Scientist: A proline lies on a strand of our target, NADH-quinone oxidoreductase subunit C, offering its nonpolar ring to a nanobody.

The target sequence is: MLNLQPLLDQFQATTSQFRDNVRVVVAADKAHALLTTLKEQHGFDMLVDITAVDYLEYEGATDRFGVVYCVLSTETGERLVVKTHVNEPNPTLPTATNLWRGADWMEREVFDMFGITFAGHPDLRRILMPEEFTSYPLRKDYPLKGRGERHNFPVITRSES

The starting nanobody is: QVQLQESGGGLVQPGGSLRLSCAASGTTVSNNYMGWYRQAPGKERELVASILGDDFISYAESVEGRFTISRDNVKNTLYLQMNSLKPEDTAMYYCRDFYDLSWGQGTQVTVSS

Structure prediction before any mutation:
């Protein structure tokens, strides 16, 4: 099993509980380096998912968006969840497509739904919405035509959402 | 193809300073996620500093406050200014382009009296 404490120390990260799993919470400017270390030094060779949460209107929240990476070691079966936060006006993270090719479509989906950009992504364009569509449907300030409510927490950007 | 060439290493006394340079071709330093790693004998490479644009600059805790990463977009060159050097900073230093995952050849830094 991976001992998290050296990673927490190296990247000034913390842990939190999520659905009976421990997750690592790290600042946005250290997140990609932590993910790189997990892949290169700890064998996390598979990216399972990238999701996002819009914290607009959450009482007590100091961040606008959470971005969550789920990674897996196919050798050991160990999973790890890494979370970071990004904020307006330009919510941006470095692309993970250089680490895992599966990040390509996952980041496009998060971008399309939340407007979170991934710097260096080879083809960051709207895959779910037309370019002329200027709103992001999973942001809490997105008007829902004919439905009366938005997709809010716990709405997470996934292939289904 | 990306090619990275480090220079500026050498022998320096504790407390001294060095500035490392990484000349890049086949990539644009200003638009890329770039960084410096180091590897002491018998140890794995560790990230020392990284830079993406003006908004994402990060340092390892062991060097924060002493090292400064920067770039010159005209010369397409990445820099690492190293001040207040300590013997534990002795290592081979490597430049890296994180998007291409390529490495330079390295430049040796030795801090000893």
């Amino acid at each position: 099993m991976l001992n998290l404490q050296p990673l927490l120390d190296q990247f000034q990260a913390t842990t939190s509980q999520f659905r009976d799993n421990v997750r690592v919470v790290v600042a946005a400017d250290k997140a990609h380096a932590l993910l790189t270390t997990l892949k290169e030094q700890h064998g996390f060779d598979m990216l399972v998912d990238i999701t996002a949460v819009d914290y607009l209107e959450y009482e007590g929240a100091t961040d606008r968006f959470g971005v969550v990476y789920c990674v897996l070691s196919t050798e050991t079966g160990e999973r790890l969840v890494v979370k970071t936060h990004v904020n307006e006006p330009n919510p941006t993270l470095p692309t993970a497509t250089n680490l895992w090719r599966g990040a390509d479509w996952m980041e496009r989906e998060v971008f399309d739904m939340f407007g979170i950009t991934f710097a260096g992504h080879p083809d960051l364009r709207r895959i779910l919405m037309p370019e002329e569509f200027t709103s992001y449907p999973l942001r809490k300030d997105y008007p829902l035509k004919g439905r009366g409510e938005r997709h809010n927490f716990p709405v997470i950007t996934r292939s289904e959402s | 193809q990306v090619q990275l060439q480090e220079s500026g290493g050498g022998l320096v006394q504790p407390g001294g300073s060095l500035r490392l340079s990484c000349a890049a071709s086949g990539t644009t330093v200003s638009n890329n996620y770039m960084g410096w790693y180091r590897q002491a004998p018998g140890k794995e490479r560790e990230l020392v500093a990284s830079i993406l644009g003006d908004d994402f600059i990060s340092y390892a805790e062991s060097v924060e406050g002493r090292f400064t990463i920067s770039r010159d977009n005209v010369k397409n060159t990445l820099y690492l200014q190293m001040n207040s050097l300590k013997p534990e900073d002795t290592a081979m230093y490597y430049c890296r382009d994180f998007y291409d995952l390529s490495w330079g050849q390295g430049t040796q830094v030795t801090v000893s009296s």

Colleague: That is target Pro94, with numbering sequential along each chain rather than by an antibody scheme. All structures and binding effects here are computed, not measured.

Scientist: Does mutating Asn32 to Ser and Tyr33 to Leu in CDR1, with Phe98 to Leu in CDR3, strengthen binding?

Colleague: Yes, predicted binding is far stronger, making this the current lead. Position 32 has no steady contact either way. Leu33 still packs against target His32 and Pro94, and Leu98 keeps the backbone hydrogen bond to target Asn98. Binder Tyr99 leaves target Gly120 but gains His32, Pro94 and a hydrogen bond to Thr95's backbone. Smaller neighbours may let it settle, though no single mutation can take the credit.

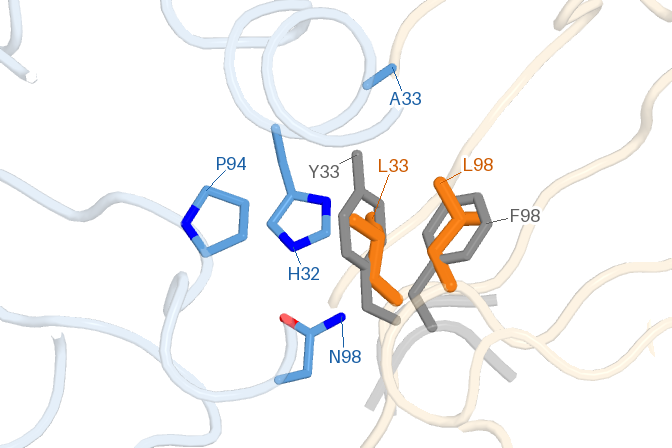
Tyr33 to Leu and Phe98 to Leu near target His32, Ala33, Pro94 and Asn98, with old side chains gray, new ones orange and target residues blue. These views use one predicted model apiece and draw its polar contacts as dashes; the text counts only contacts that most of the models share.

Scientist: True or false: Asp55 to Val, in CDR2, strengthens binding.

Colleague: True, predicted binding improves, and Val55 joins the current lead. Aspartate makes no steady contact, whereas valine packs against target Thr92, plausibly suiting that strand residue's methyl group.

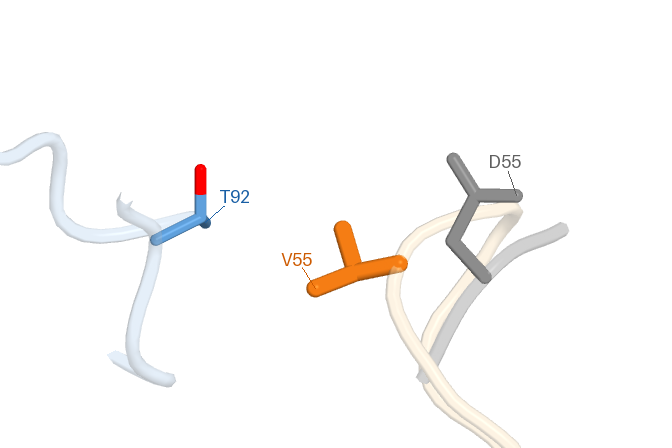
Asp55 to Val beside target Thr92.

Scientist: Is binding preserved with Leu33 to Phe?

Colleague: No, it's predicted to be reduced. Phenylalanine still touches target His32 and Pro94, but binder Leu98 loses target Ala33. Despite new packing by binder Phe56 and Tyr99, the larger ring seems to fit less well.

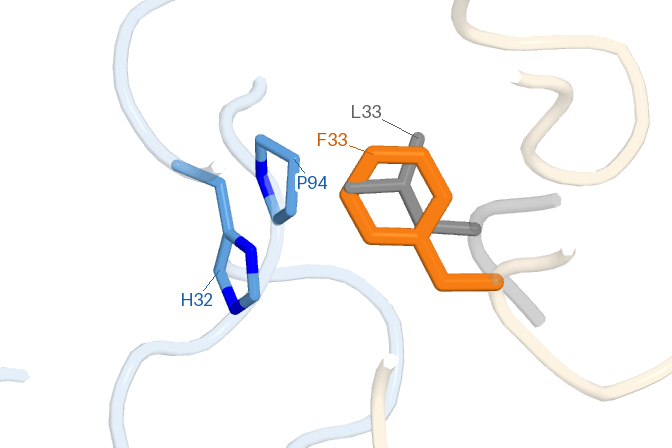
Leu33 to Phe beside target His32 and Pro94.

Scientist: Does Tyr59 to Ala, in CDR2, bring stronger binding?

Colleague: No, predicted binding roughly matches the current lead, which keeps tyrosine. Tyr59 hydrogen-bonds to target Lys30 through its backbone, while alanine only grazes that residue. Apparently neither the ring nor that bond contributes much.

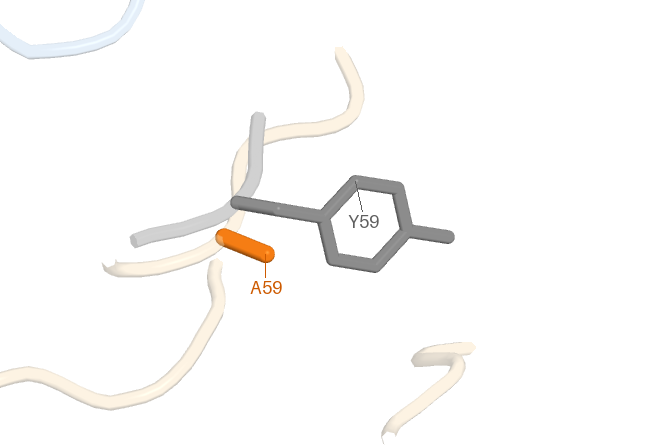
Tyr59 to Ala, with no target residue close enough to draw.

Scientist: True or false: Ser58 to Thr, in CDR2, improves binding.

Colleague: False; modelled binding gets far weaker. Serine hydrogen-bonds to Asp29 and Lys30 on a target loop. Threonine keeps Asp29 but loses Lys30, and binder Val55 gives up target Thr92 as binder Phe56 takes it. The extra methyl may crowd a close polar fit.

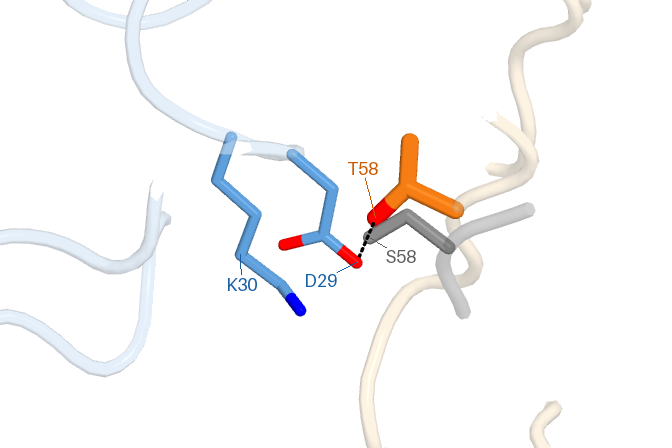
Ser58 to Thr beside target Asp29 and Lys30.

Scientist: Does binding survive Val55 to Leu, Ser58 to Tyr and Tyr99 to Thr together?

Colleague: No, it's predicted to fall sharply, with no reliable pose. In the current lead, Tyr99 packs against target His32, Pro94 and Thr95 and hydrogen-bonds to the Thr95 and Ala119 backbones. Threonine probably can't span that, but both CDR2 mutations also alter contacting residues.

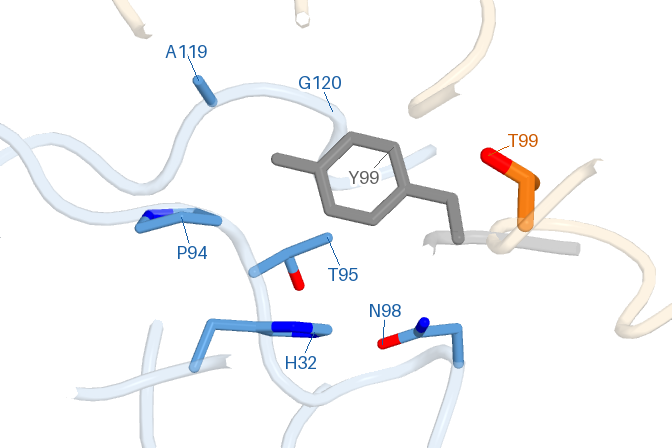
Tyr99 to Thr among target His32, Pro94, Thr95, Asn98, Ala119 and Gly120.

Scientist: Does Leu52 to Ala, in CDR2, give stronger binding?

Colleague: No, predicted binding weakens greatly. Leucine covers target Pro94 and Ala119, while alanine holds no steady contact, and binder Val55, Ser58 and Leu98 each lose an interaction. This nonpolar patch seems to need leucine's reach.

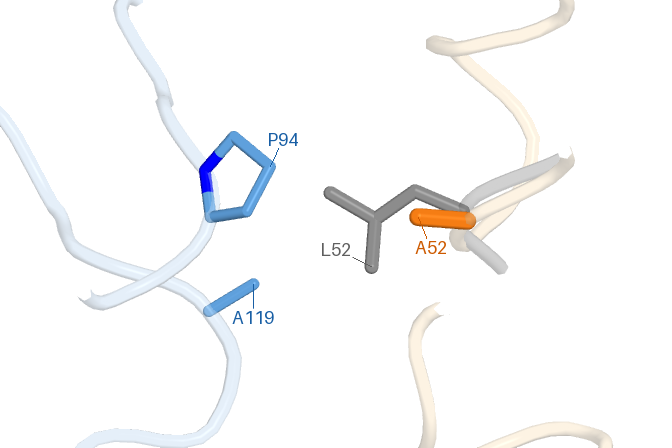
Leu52 to Ala beside target Pro94 and Ala119.

Scientist: True or false: combining Ser58 to Gly, Tyr59 to Asp and Tyr99 to Met strengthens binding.

Colleague: False; expected binding is much weaker, and the nanobody can't be placed with confidence. Glycine lacks serine's hydroxyl for the target loop, and methionine lacks Tyr99's ring and hydroxyl. Either could matter, as could the new charge at 59.

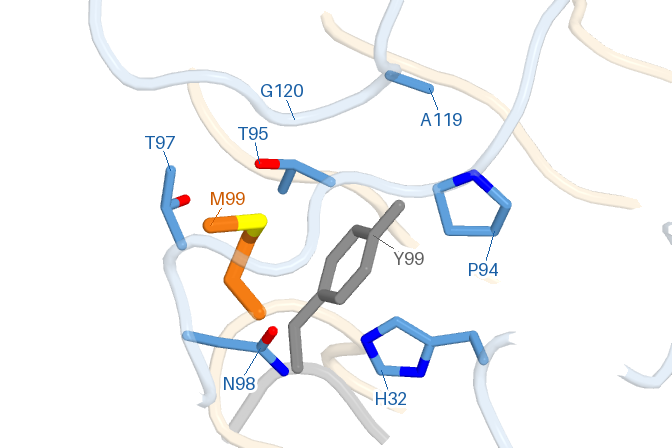
Tyr99 to Met among target His32, Pro94, Thr95, Asn98 and Ala119.

Scientist: Is binding preserved with Leu101 to Val, in CDR3?

Colleague: No, the prediction is far worse, with no dependable pose. Binder Leu101 packs against target Leu99. Valine is also nonpolar but shorter and branched nearer the backbone, so reach or shape probably matters.

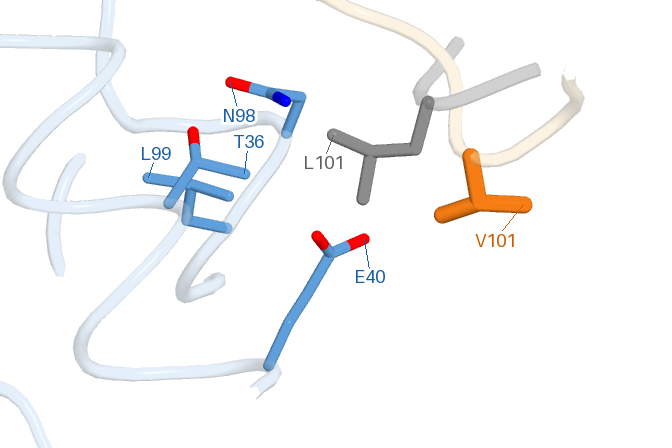
Leu101 to Val, laid onto the earlier pose, near target Thr36, Glu40, Asn98 and Leu99.

Scientist: Do Leu33 to Lys, Leu52 to Ala and Tyr99 to Trp together bind more strongly?

Colleague: No, modelled binding drops steeply and the pose is uncertain. All the replaced residues pack on target Pro94. Ala52 is already costly alone, so the added charge and larger ring can't be judged separately.

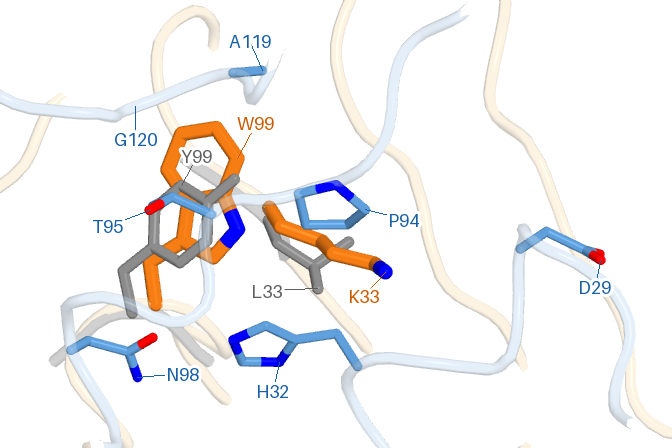
Tyr99 to Trp and Leu33 to Lys, laid onto the earlier pose, near target His32, Pro94, Thr95 and Ala119.

Scientist: True or false: Leu33 to His, with Ser50 to Gly and Phe56 to Ile in CDR2, improves binding.

Colleague: False; predicted binding is far weaker, without a trustworthy pose. In the current lead, Ser50 only brushes target Asp29, while Phe56 packs against Asp29 and Pro94. Changing Leu33 and Phe56 may spoil the proline's cover, though the cause isn't isolated.

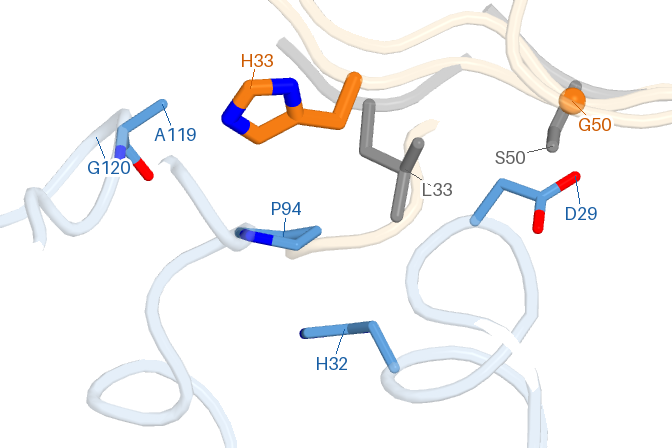
Leu33 to His and Ser50 to Gly, laid onto the earlier pose, near target Asp29, His32 and Pro94.

Scientist: Does the Leu101 to Asn mutant retain binding?

Colleague: No, it's predicted to be greatly reduced. Polar asparagine loses target Leu99 and the pose shifts. Binder Tyr37 gains a hydrogen bond to target Glu40, but binder Leu33, Val55 and Ser58 lose their links to target Pro94, Thr92 and Asp29, respectively.

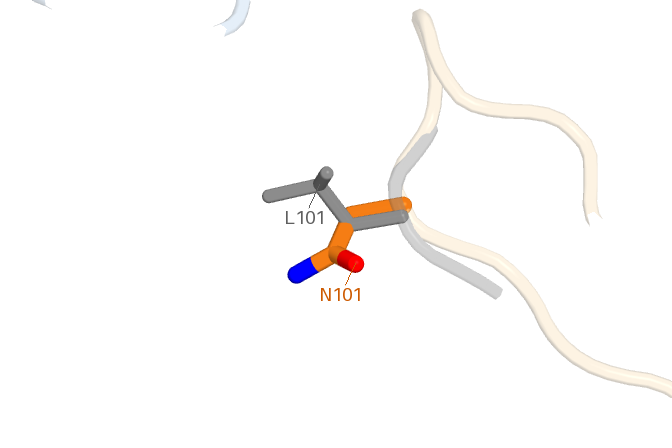
Leu101 to Asn, with the old binder laid onto the new pose and no target residue close enough to draw.

Scientist: Does Leu101 to Asp bring stronger binding?

Colleague: No, computed binding weakens greatly. Aspartate finds no steady partner, and the pose shifts with the same losses. Since neutral asparagine also suffers, missing nonpolar packing is a likelier cause than charge alone.

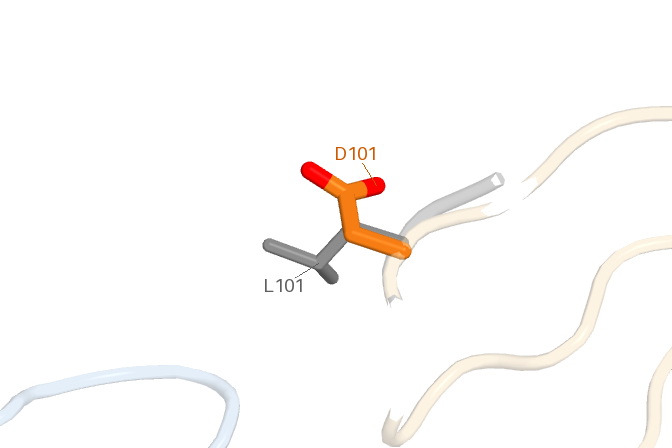
Leu101 to Asp, with the old binder laid onto the new pose and no target residue close enough to draw.

Scientist: True or false: Ile57 to Leu, Tyr59 to His and Tyr99 to Asn strengthen binding.

Colleague: False; the prediction is much poorer, with no convincing pose. Ile57 in CDR2 only skims target Asp29, and position 59 tolerates alanine. That makes losing Tyr99's ring against target His32 and Pro94 the likeliest cause, though unproven.

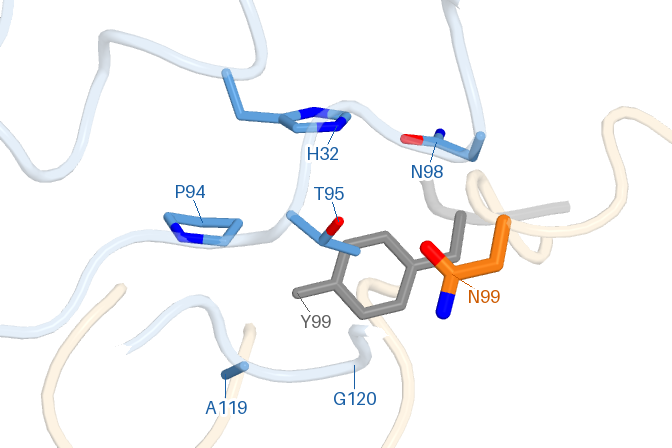
Tyr99 to Asn among target His32, Pro94, Thr95, Asn98, Ala119 and Gly120.

Scientist: Is binding preserved with Leu52 to Lys?

Colleague: No, it's expected to be far lower, and no reliable pose emerges. Lysine has length, but would bring a charge to target Pro94 and Ala119, which offer no countercharge.

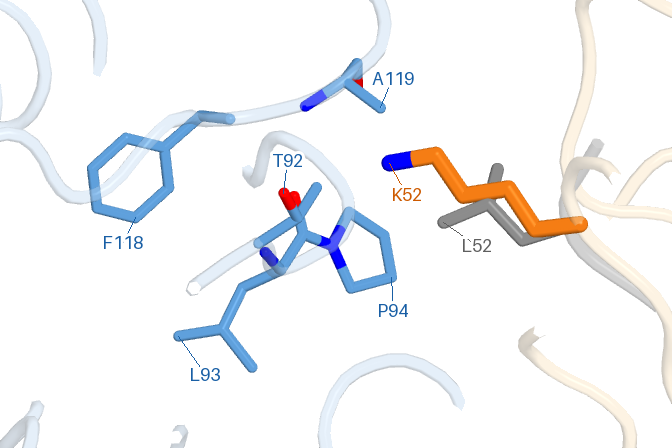
Leu52 to Lys, laid onto the earlier pose, near target Thr92, Leu93, Pro94, Phe118 and Ala119.

Scientist: Does Leu33 to Glu give stronger binding?

Colleague: No, predicted binding falls sharply, leaving the pose unresolved. Leucine's spot against target His32 and Pro94 probably penalizes a buried carboxylate, and nearby target Asp29 may repel it.

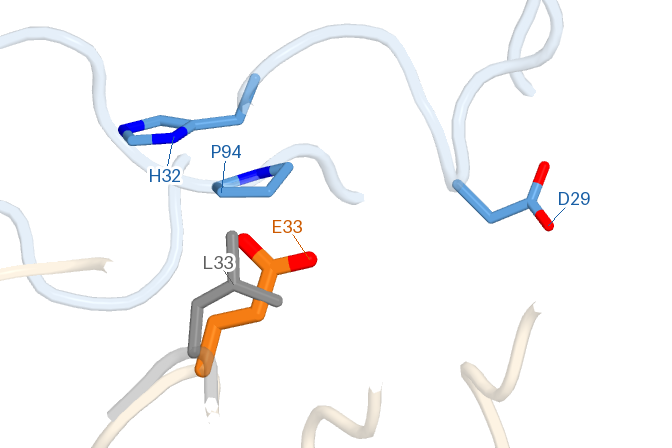
Leu33 to Glu, laid onto the earlier pose, near target Asp29, His32 and Pro94.

Scientist: True or false: Leu98 to Met strengthens binding.

Colleague: True, predicted binding improves, so Met98 enters the current lead. Like leucine, it packs on the target helix at Ala33 and keeps the backbone hydrogen bond to target Asn98. Binder Tyr99 now also packs against Asn98, perhaps because flexible methionine gives it room.

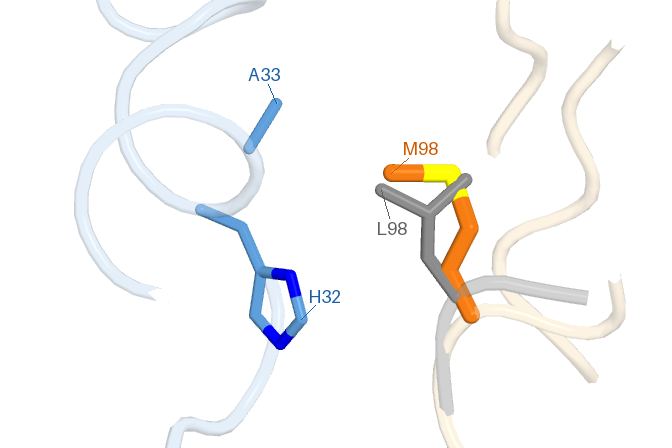
Leu98 to Met beside target His32 and Ala33.

Scientist: Which design is best overall?

Colleague: That one, carrying Ser32, Leu33, Val55 and Met98. It has a confidently modelled interface and far stronger predicted binding than the start.

Its sequence is: QVQLQESGGGLVQPGGSLRLSCAASGTTVSNSLMGWYRQAPGKERELVASILGDVFISYAESVEGRFTISRDNVKNTLYLQMNSLKPEDTAMYYCRDMYDLSWGQGTQVTVSS

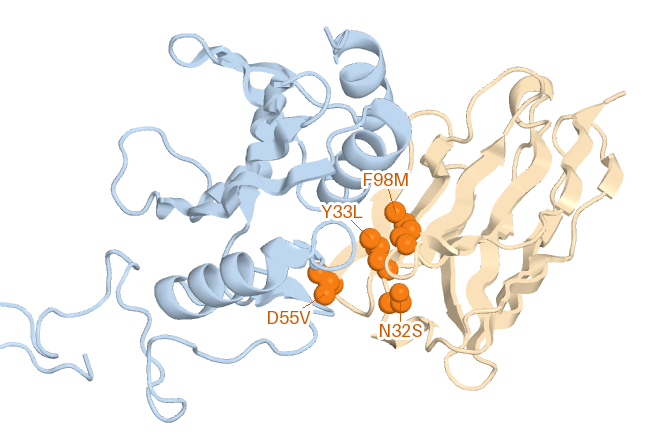
The final complex, target pale blue and binder pale orange, with side chains that differ from the start as orange spheres.

Scientist: So what does this target want from a binder?

Colleague: The predictions favor nonpolar cover around target Pro94 from binder Leu33, Leu52, Phe56 and Tyr99. That tyrosine also hydrogen-bonds to the target backbone, though it is never mutated alone. They favor small, polar Ser58 at target Asp29 and Lys30, Val55 at target Thr92, flexible Met98 at target Ala33 and Leu101 at target Leu99. Binder Arg96 retains its salt bridge to target Glu40, its importance untested, while the side chain at 59 looks dispensable. They argue against charge at binder positions 33, 52 or 101, phenylalanine at 33, shortening either Leu52 or Leu101, and even an extra methyl at 58.